Biochemist: This site mixes nonpolar side chains, exposed backbone and acidic residues. How does a nanobody cover the greasy parts while giving polar groups partners to replace water? The target is an FeS cluster biogenesis domain-containing protein from Domibacillus.

Target: MKIELTLSARQQLLGWPVTESQVPRIDANLSGGCSLSVHFSLVLDEPRRNDTVIDCGDGVSLYIDRFTDRYMEEETVVDYTDEDGFIFKNSFGSSCTV

Starting nanobody: EVQLLESGGGEVQPGGSLRLSCAASGFAVSDVGMSWYRQAPGKQREWVSVITARGGTYYAESVKGRFTISRDNAKNTLYLQMSSLRAEDTAVYYCTSGLPKPSNPTVIEQYWGQGTLVTVKP

The predicted pose of the binder on its target:
């Protein structure tokens, strides 16, 4: 899995109040029945036992659990805008054929 | 109430130095990441530097080796030491910090100062 941060996303994350107990985390939310919708978000929260830590370079690491890892695209671009906050690009929409 | 107030801007000759200050109130500068941005006339705001909550420092390539970010926890103040200034460094400089929202601490709100003008005269 590759996560690429745009410059604006990296700049935002470098300014977050990260501690040993509060880390940048990608959460996945699933909804739907036959047609699965996946929504990703960035939050500041506690690390979990079996997290994968993605080193994005230049002092930014992102934490994901195995559940989130399964639903993220192999290559994901994370962007940030003042209007929309963090944006996950190249996410593949799910369908019943997945 | 959270406030950020920049100062220390002014006019300087190329190759000169300035130190910008950002006085913070309503939170401790030692506990959070803080950044400097700048905006030249007619251009988009650009990132300059950050000091992370854990004390790591990072710089835009255009200023690396010339600018130094630091903080004084006793004075609750963020600094940007600028040296070897060039005409292209002319801009309004802003400090900013992201803080946990009181109602939901996993959500980060961004606070900005008013800015301080740096002019590097040819």
């Amino acid at each position: 899995m590759k996560i690429e941060l745009t410059l604006s996303a990296r700049q935002q994350l470098l300014g977050w109040p990260v501690t040993e107990s509060q880390v940048p985390r990608i959460d996945a939310n699933l909804s739907g029945g036959c047609s699965l919708s996946v929504h990703f978000s960035l939050v500041l929260d506690e690390p979990r036992r079996n997290d994968t830590v993605i080193d994005c370079g230049d002092g930014v690491s992102l934490y994901i659990d195995r559940f989130t890892d399964r639903y993220m695209e192999e290559e994901t671009v994370v962007d940030y805008t003042d209007e929309d906050g963090f944006i996950f690009k190249n996410s593949f929409g799910s369908s019943c054929t997945v | 109430e959270v406030q950020l107030l920049e100062s220390g801007g002014g006019e300087v000759q190329p190759g000169g130095s300035l130190r910008l200050s950002c006085a913070a109130s309503g939170f401790a500068v030692s506990d959070v990441g803080m950044s400097w941005y700048r905006q030249a006339p007619g251009k988009q705001r650009e990132w300059v530097s950050v000091i992370t909550a854990r004390g790591g420092t990072y710089y835009a390539e255009s200023v690396k080796g010339r600018f130094t970010i630091s903080r004084d926890n006793a004075k609750n103040t963020l600094y940007l030491q600028m040296s070897s200034l060039r005409a292209e460094d002319t801009a309004v400089y802003y400090c900013t910090s992201g803080l946990p929202k009181p109602s939901n601490p996993t959500v980060i709100e961004q606070y900005w100062g008013q800015g301080t003008l740096v002019t590097v005269k040819p």

Structural biologist: All structures and binding changes here are computed predictions, not observations. Numbering is sequential along each chain, rather than by antibody convention.

Initially, nanobody Val32, Ala53, Pro100 and Ile108 gather around target Pro17, while nanobody Val50 and Tyr58 rest against target Leu14. In CDR3, Thr106 forms a backbone-to-backbone hydrogen bond with Leu44 on a target strand.

Biochemist: The first trial changes the nanobody's CDR1 and CDR2. What does p.Gly33Gln + p.Ala53Asp do?

Structural biologist: The modelled interaction gets weaker, so the starting design stays. Gly33 originally grazes target Gly15, Trp16 and Pro17, and Ala53 meets that proline. The variant has no reliable placement, so crowding, or charge against a nonpolar ring, is only a possible explanation.

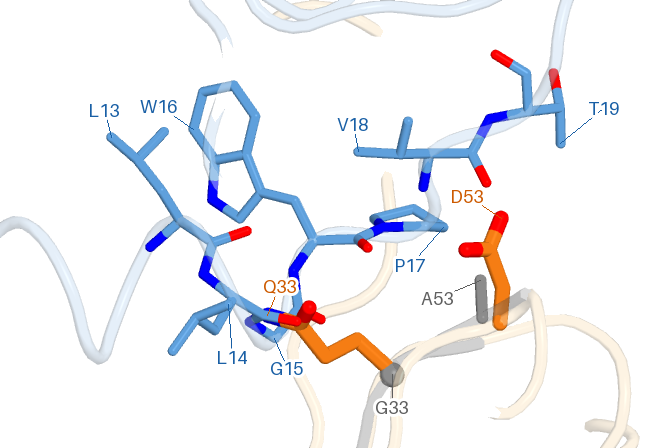
p.Gly33Gln + p.Ala53Asp overlaid on the earlier pose near target Gly15 and Pro17, with old side chains gray, new ones orange and target residues blue. In every panel, a dashed line is a polar contact in that particular model; a bond that most other predictions lack is treated as absent in the text.

Biochemist: What about p.Ala53Leu + p.Thr106Arg?

Structural biologist: The modelled interaction gets much stronger, making this the best design so far. Leu53 offers target Pro17 a larger nonpolar partner. Arg106 keeps the backbone bond, touches target Val43 and forms salt bridges with target Asp27 and Asp45, although the target's positive Arg48 is close. Nanobody Gly33 also gains a backbone hydrogen bond with target Gly15. This trial cannot divide the credit between the changes.

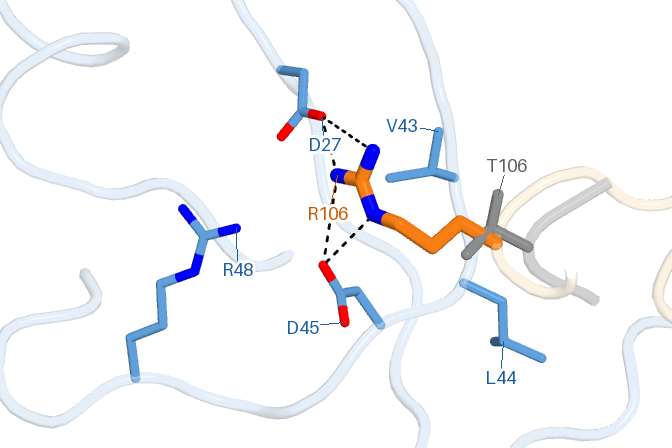
p.Thr106Arg beside target Asp27, Asp45 and Arg48.

Biochemist: Building on that, p.Tyr58Val + p.Arg106Tyr?

Structural biologist: That greatly weakens the modelled interaction. It removes the CDR2 ring lying against target Leu14 and Asp58, along with the charge behind the salt bridges. Where the replacements sit is uncertain.

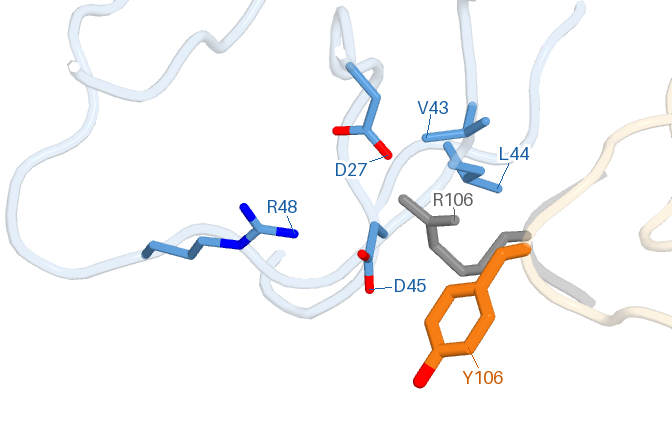
p.Arg106Tyr with target Asp27, Val43 and Asp45.

Biochemist: And p.Gly98Asn, in CDR3?

Structural biologist: The modelled interaction strengthens, and the change is carried forward. Glycine only brushes target Pro17, whereas asparagine settles against target Gly15 and Trp16, plausibly filling spare room. Framework Tyr37 also gains a hydrogen bond to target Gln12.

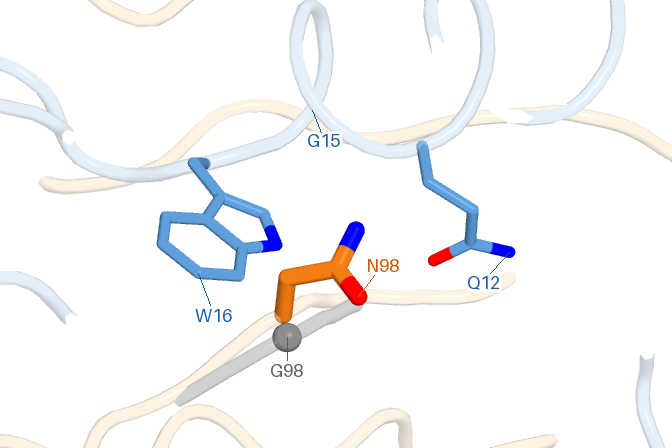
p.Gly98Asn near target Gln12, Gly15 and Trp16.

Biochemist: How does p.Arg106Thr + p.Ile108Pro fare?

Structural biologist: It gives a much weaker modelled interaction. Thr106 retains the backbone bond without the salt bridges. Pro108 still meets target Trp16 and Leu44 but loses isoleucine's contact with target Pro17. The hydrogen bonds from nanobody Gly33 and Tyr37 disappear too, so proline's rigid ring may disturb the wider fit.

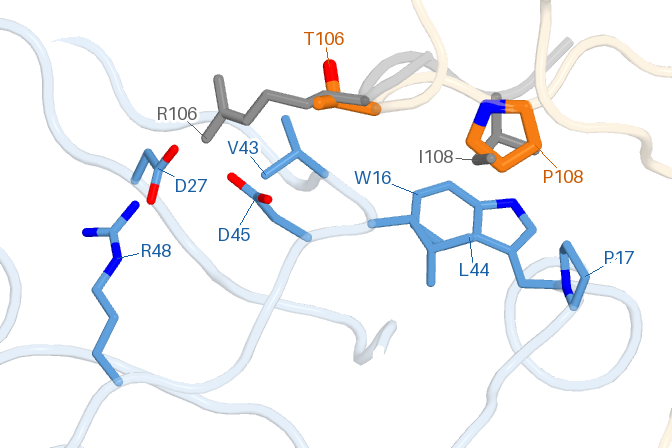
p.Arg106Thr + p.Ile108Pro among target Trp16, Pro17, Leu44 and Asp45.

Biochemist: What happens with p.Tyr58Thr + p.Arg106Leu?

Structural biologist: Again the modelled interaction is far weaker. In the best design so far, Tyr58 covers target Leu14 and Asp58 and hydrogen-bonds to the latter's backbone; threonine scarcely reaches Leu14. Leu106 keeps the backbone bond but puts hydrocarbon against target Asp45. Lost coverage and lost charge pairing could both matter.

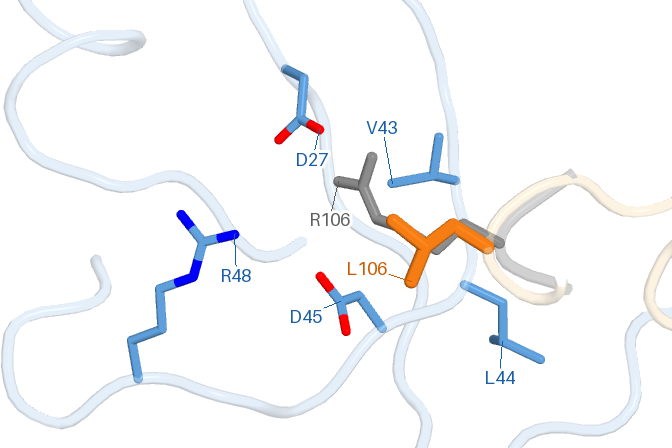
p.Arg106Leu beside target Asp27, Leu44 and Asp45.

Biochemist: And p.Gly33Glu + p.Thr52Ser?

Structural biologist: The modelled interaction weakens sharply. Beforehand, Gly33 bonds to the backbone of target Gly15, and Thr52 in CDR2 touches target Leu14. No dependable arrangement emerges afterwards. Glutamate may obstruct that close backbone approach, while serine lacks threonine's methyl group.

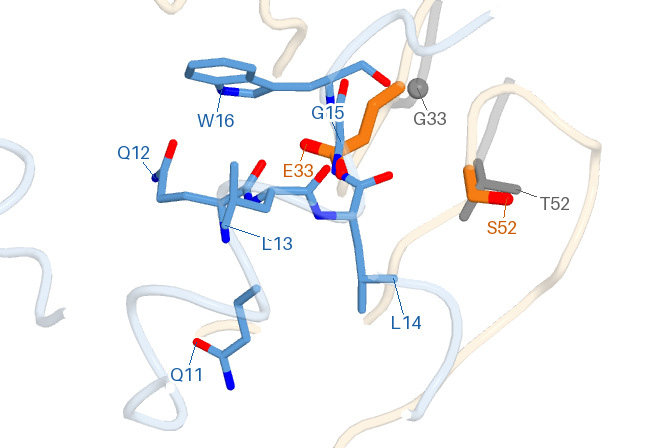
p.Gly33Glu + p.Thr52Ser overlaid on the earlier pose near target Leu14 and Gly15.

Biochemist: Within CDR2, what about p.Val50Ser + p.Arg54Tyr?

Structural biologist: A much weaker modelled interaction results. Tyr54 rests on target Thr19, where arginine only skims the loop, but Ser50 largely gives up valine's contact with target Leu14. Nanobody Thr52 also leaves that leucine, and nanobody Gly33 and Tyr58 lose hydrogen bonds. I suspect that uncovering the leucine outweighs any gains.

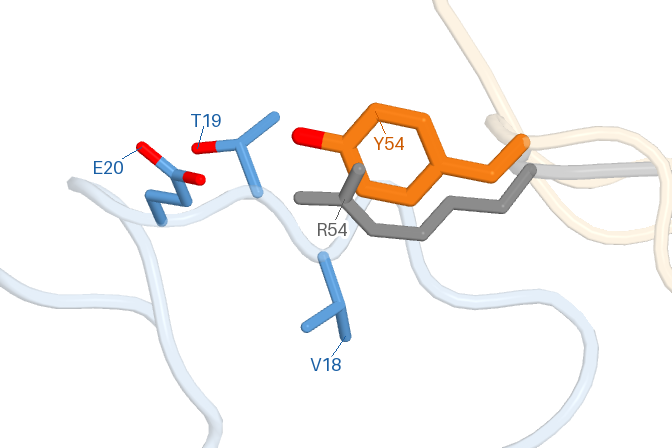
p.Arg54Tyr alongside target Val18, Thr19 and Glu20.

Biochemist: What does p.Leu53Ala + p.Arg106Thr do?

Structural biologist: It makes the modelled interaction weaker. Ala53 still touches target Pro17, and Thr106 holds the target strand from Val43 to Asp45. However, the salt bridges go, as do the hydrogen bonds from nanobody Gly33 and Tyr58, though Asn98 gains one. Either reversion could contribute.

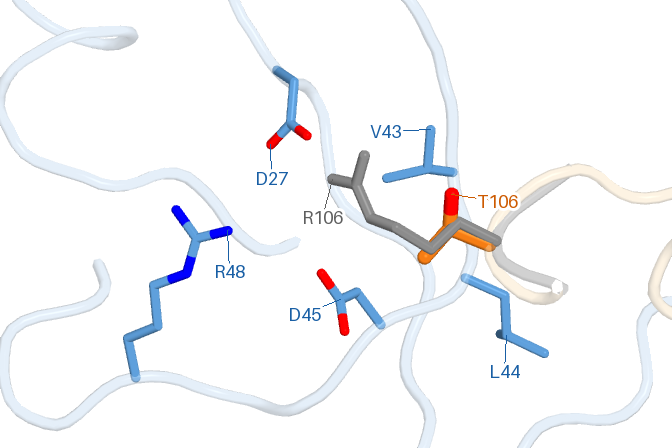
p.Arg106Thr with target Asp27, Val43 and Asp45.

Biochemist: And p.Tyr58Phe alone?

Structural biologist: The modelled interaction is about the same, so tyrosine stays. Phenylalanine preserves the contacts with target Leu14 and Asp58 but cannot make the hydrogen bond. That suggests the ring matters more than its hydroxyl.

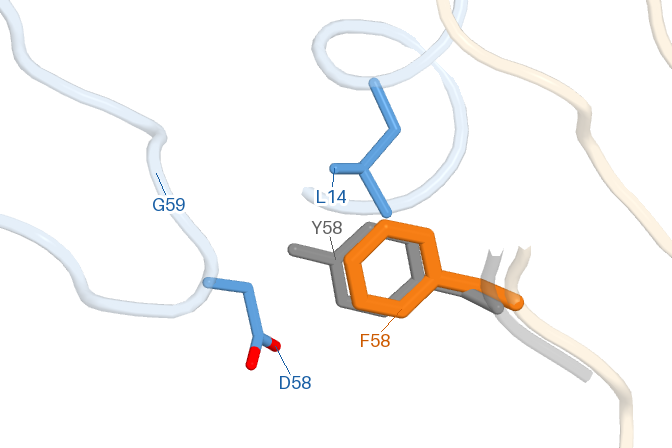
p.Tyr58Phe near target Leu14, Asp58 and Gly59.

Biochemist: How about p.Tyr58Asn + p.Ile108Leu?

Structural biologist: Here the modelled interaction weakens. Asn58 keeps contact with target Leu14 but loses target Asp58; Leu108 keeps target Trp16 and Leu44 but loses Pro17. Nanobody Thr52 and Asn98 also lose packing. Both the missing ring and leucine's different branching may loosen the fit.

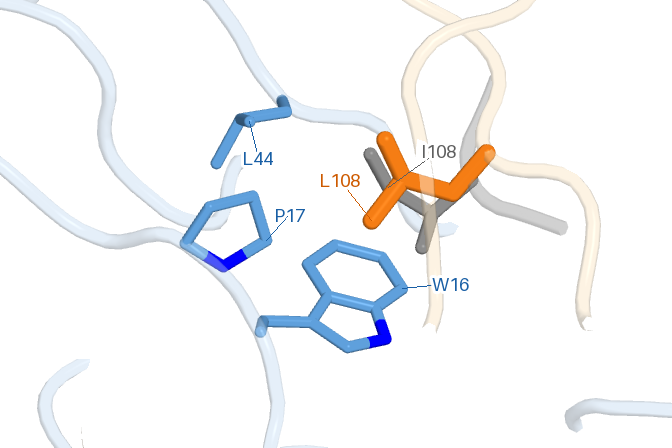
p.Ile108Leu among target Trp16, Pro17 and Leu44.

Biochemist: What comes of p.Thr52Val + p.Arg106Phe?

Structural biologist: The modelled interaction becomes far weaker. Valine removes a hydroxyl beside target Leu14, and phenylalanine cannot replace arginine's salt bridges with the target aspartates. The complex is too uncertain for new contacts to explain the loss.

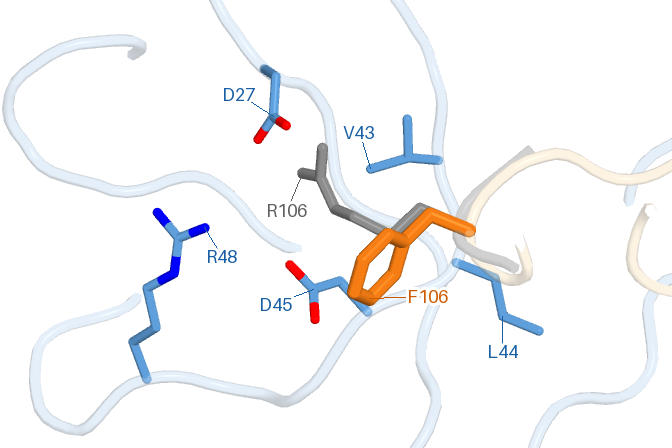
p.Arg106Phe with target Asp27, Asp45 and Arg48.

Biochemist: And p.Gly56Ser, in CDR2?

Structural biologist: It leaves the modelled interaction essentially unchanged and is not kept. Neither residue consistently touches the target. Nanobody Tyr58 loses its hydrogen bond, again suggesting that this bond contributes little.

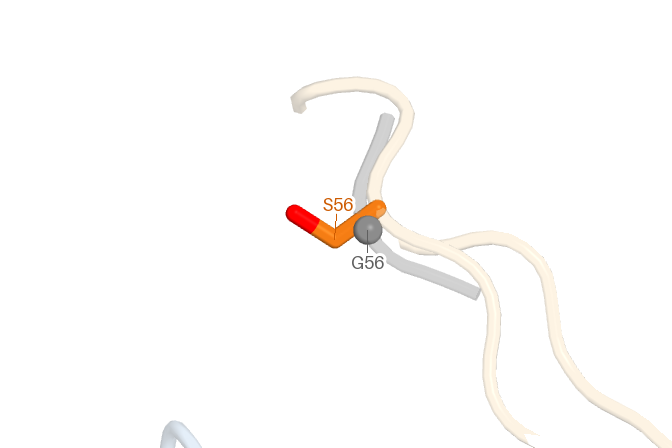
p.Gly56Ser, with no target residue close enough to draw.

Biochemist: What about p.Gly33Tyr + p.Arg106Gln?

Structural biologist: That pair makes the modelled interaction much weaker. A bulky ring replaces the glycine bonded to target Gly15, and a neutral amide replaces the charge facing the target aspartates. Crowding is plausible, but there is no trustworthy pose to confirm it.

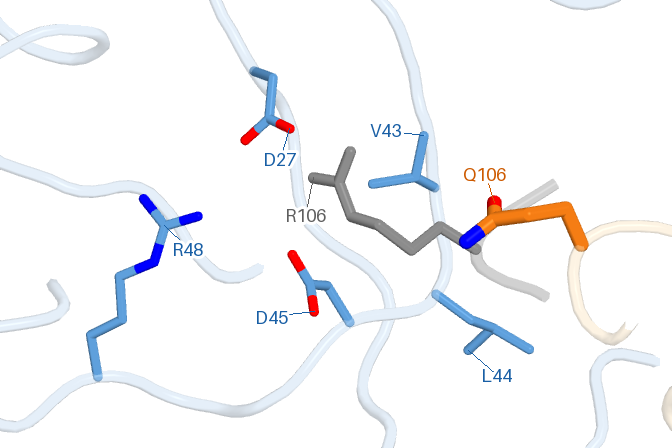
p.Arg106Gln with target Asp27, Leu44 and Asp45.

Biochemist: How does p.Val32Thr + p.Gly56Ser compare?

Structural biologist: The modelled interaction gets stronger, and both changes join the best design so far. In CDR1, threonine keeps valine's branched shape and contact with target Pro17 while adding a hydrogen bond to the backbone of target Gly15. Nanobody Asn98 now bonds to that backbone too. Ser56 has no lasting contact and makes little difference alone, so Thr32 probably supplies the gain.

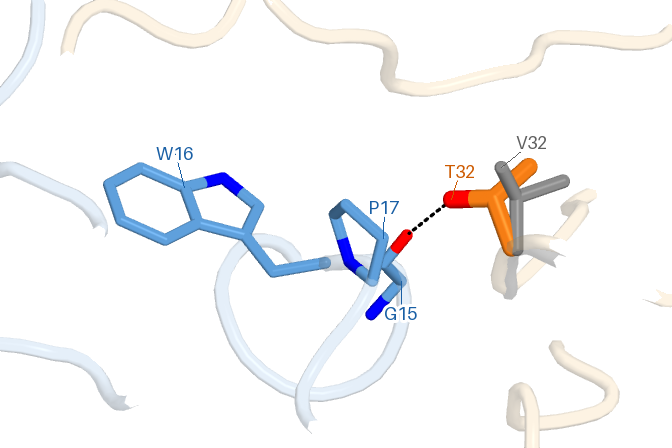
p.Val32Thr beside target Gly15, Trp16 and Pro17.

Biochemist: And p.Arg106Thr by itself?

Structural biologist: The modelled interaction holds about level, and arginine stays. Threonine loses both salt bridges but keeps the backbone bond to target Leu44 and contacts with target Val43 and Asp45. The bridges therefore seem dispensable here, perhaps offset by the cost of shedding water and by repulsion from target Arg48. This cautions against attributing the earlier paired outcomes to arginine, and hints that Leu53 matters.

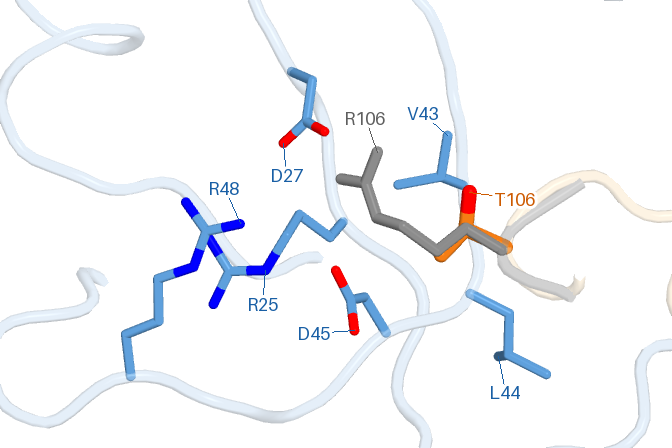
p.Arg106Thr near target Arg25, Asp27, Asp45 and Arg48.

Biochemist: What does p.Gln110Ser do in CDR3?

Structural biologist: There is little difference in the modelled interaction, so glutamine remains. Either residue hydrogen-bonds to target Gln12, which also trades nanobody Tyr37 for Asn98 as a partner. This polar network appears adaptable.

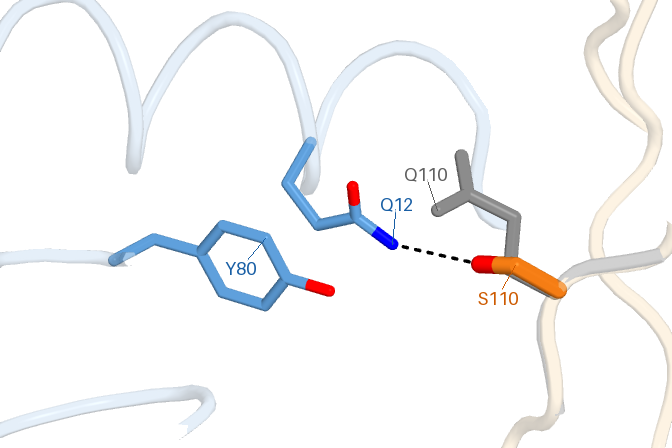
p.Gln110Ser with target Gln12 and Tyr80.

Biochemist: And p.Gly33Leu + p.Ile108Tyr?

Structural biologist: The modelled interaction weakens greatly. Both changes add bulk where the fit may already be snug: Gly33 against target Gly15, and Ile108 among target Trp16, Pro17 and Leu44. The variant cannot be placed reliably, so clashes remain an inference.

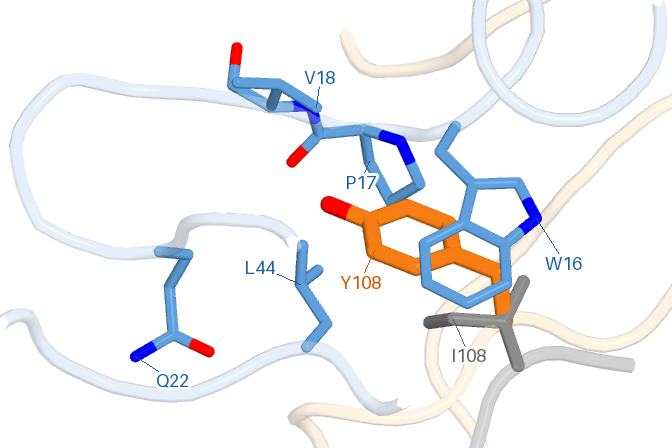
p.Ile108Tyr overlaid on the earlier pose near target Trp16, Pro17 and Leu44.

Biochemist: What about p.Thr32Phe + p.Val50Leu?

Structural biologist: The result is a weaker modelled interaction. Phe32 touches target Pro17 but forfeits the hydrogen bond to target Gly15. Leu50 still meets target Leu14, yet nanobody Thr52 loses that contact and Tyr58 parts from target Asp58. The larger side chains may displace their neighbours.

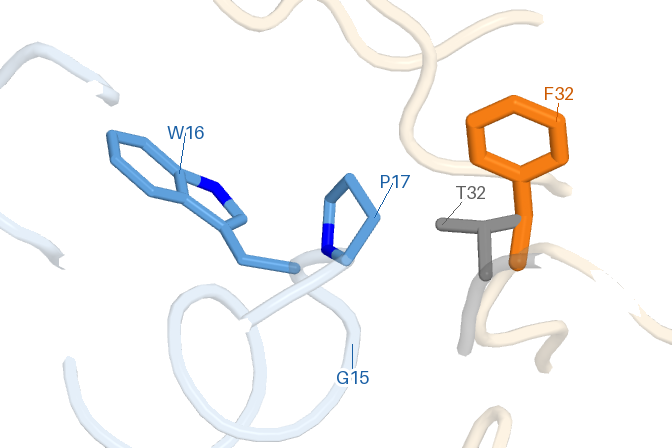
p.Thr32Phe beside target Gly15, Trp16 and Pro17.

Biochemist: Which design is best overall?

Structural biologist: The one carrying p.Val32Thr + p.Ala53Leu + p.Gly56Ser + p.Gly98Asn + p.Thr106Arg. Its modelled interaction is much stronger than the starting design's, and its interface is confidently predicted. The framework takes part too, with Trp47 against target Gln11 and Arg45 forming a salt bridge with target Asp82.

Final nanobody: EVQLLESGGGEVQPGGSLRLSCAASGFAVSDTGMSWYRQAPGKQREWVSVITLRGSTYYAESVKGRFTISRDNAKNTLYLQMSSLRAEDTAVYYCTSNLPKPSNPRVIEQYWGQGTLVTVKP

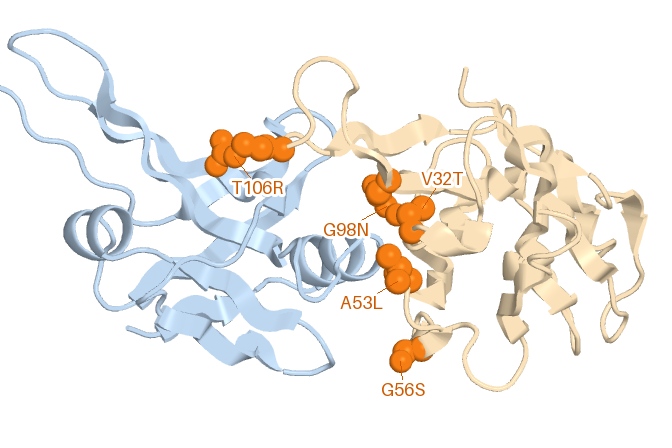
The whole final complex, with the target pale blue, the nanobody pale orange and side chains differing from the start as orange spheres.

Biochemist: So what does this target want from a binder?

Structural biologist: The predictions favor a close fit around target Leu14 to Pro17. On the nanobody, that means glycine at 33 and compact polar side chains, Thr32 and Asn98, bonding to the backbone of target Gly15. Around them, the favored design covers target Leu14 with Val50, Thr52 and an aromatic ring at 58, and target Pro17 with nonpolar Leu53 and Ile108.

At nanobody position 106, arginine or threonine can pair with the target strand, and at 110, glutamine or serine can bond to target Gln12.

The predictions disfavor variants with bulky residues at 33 or 32, no ring at 58, serine or leucine at 50, or a reshaped side chain at 108. Those warnings all come from paired changes, so each individual cost remains uncertain.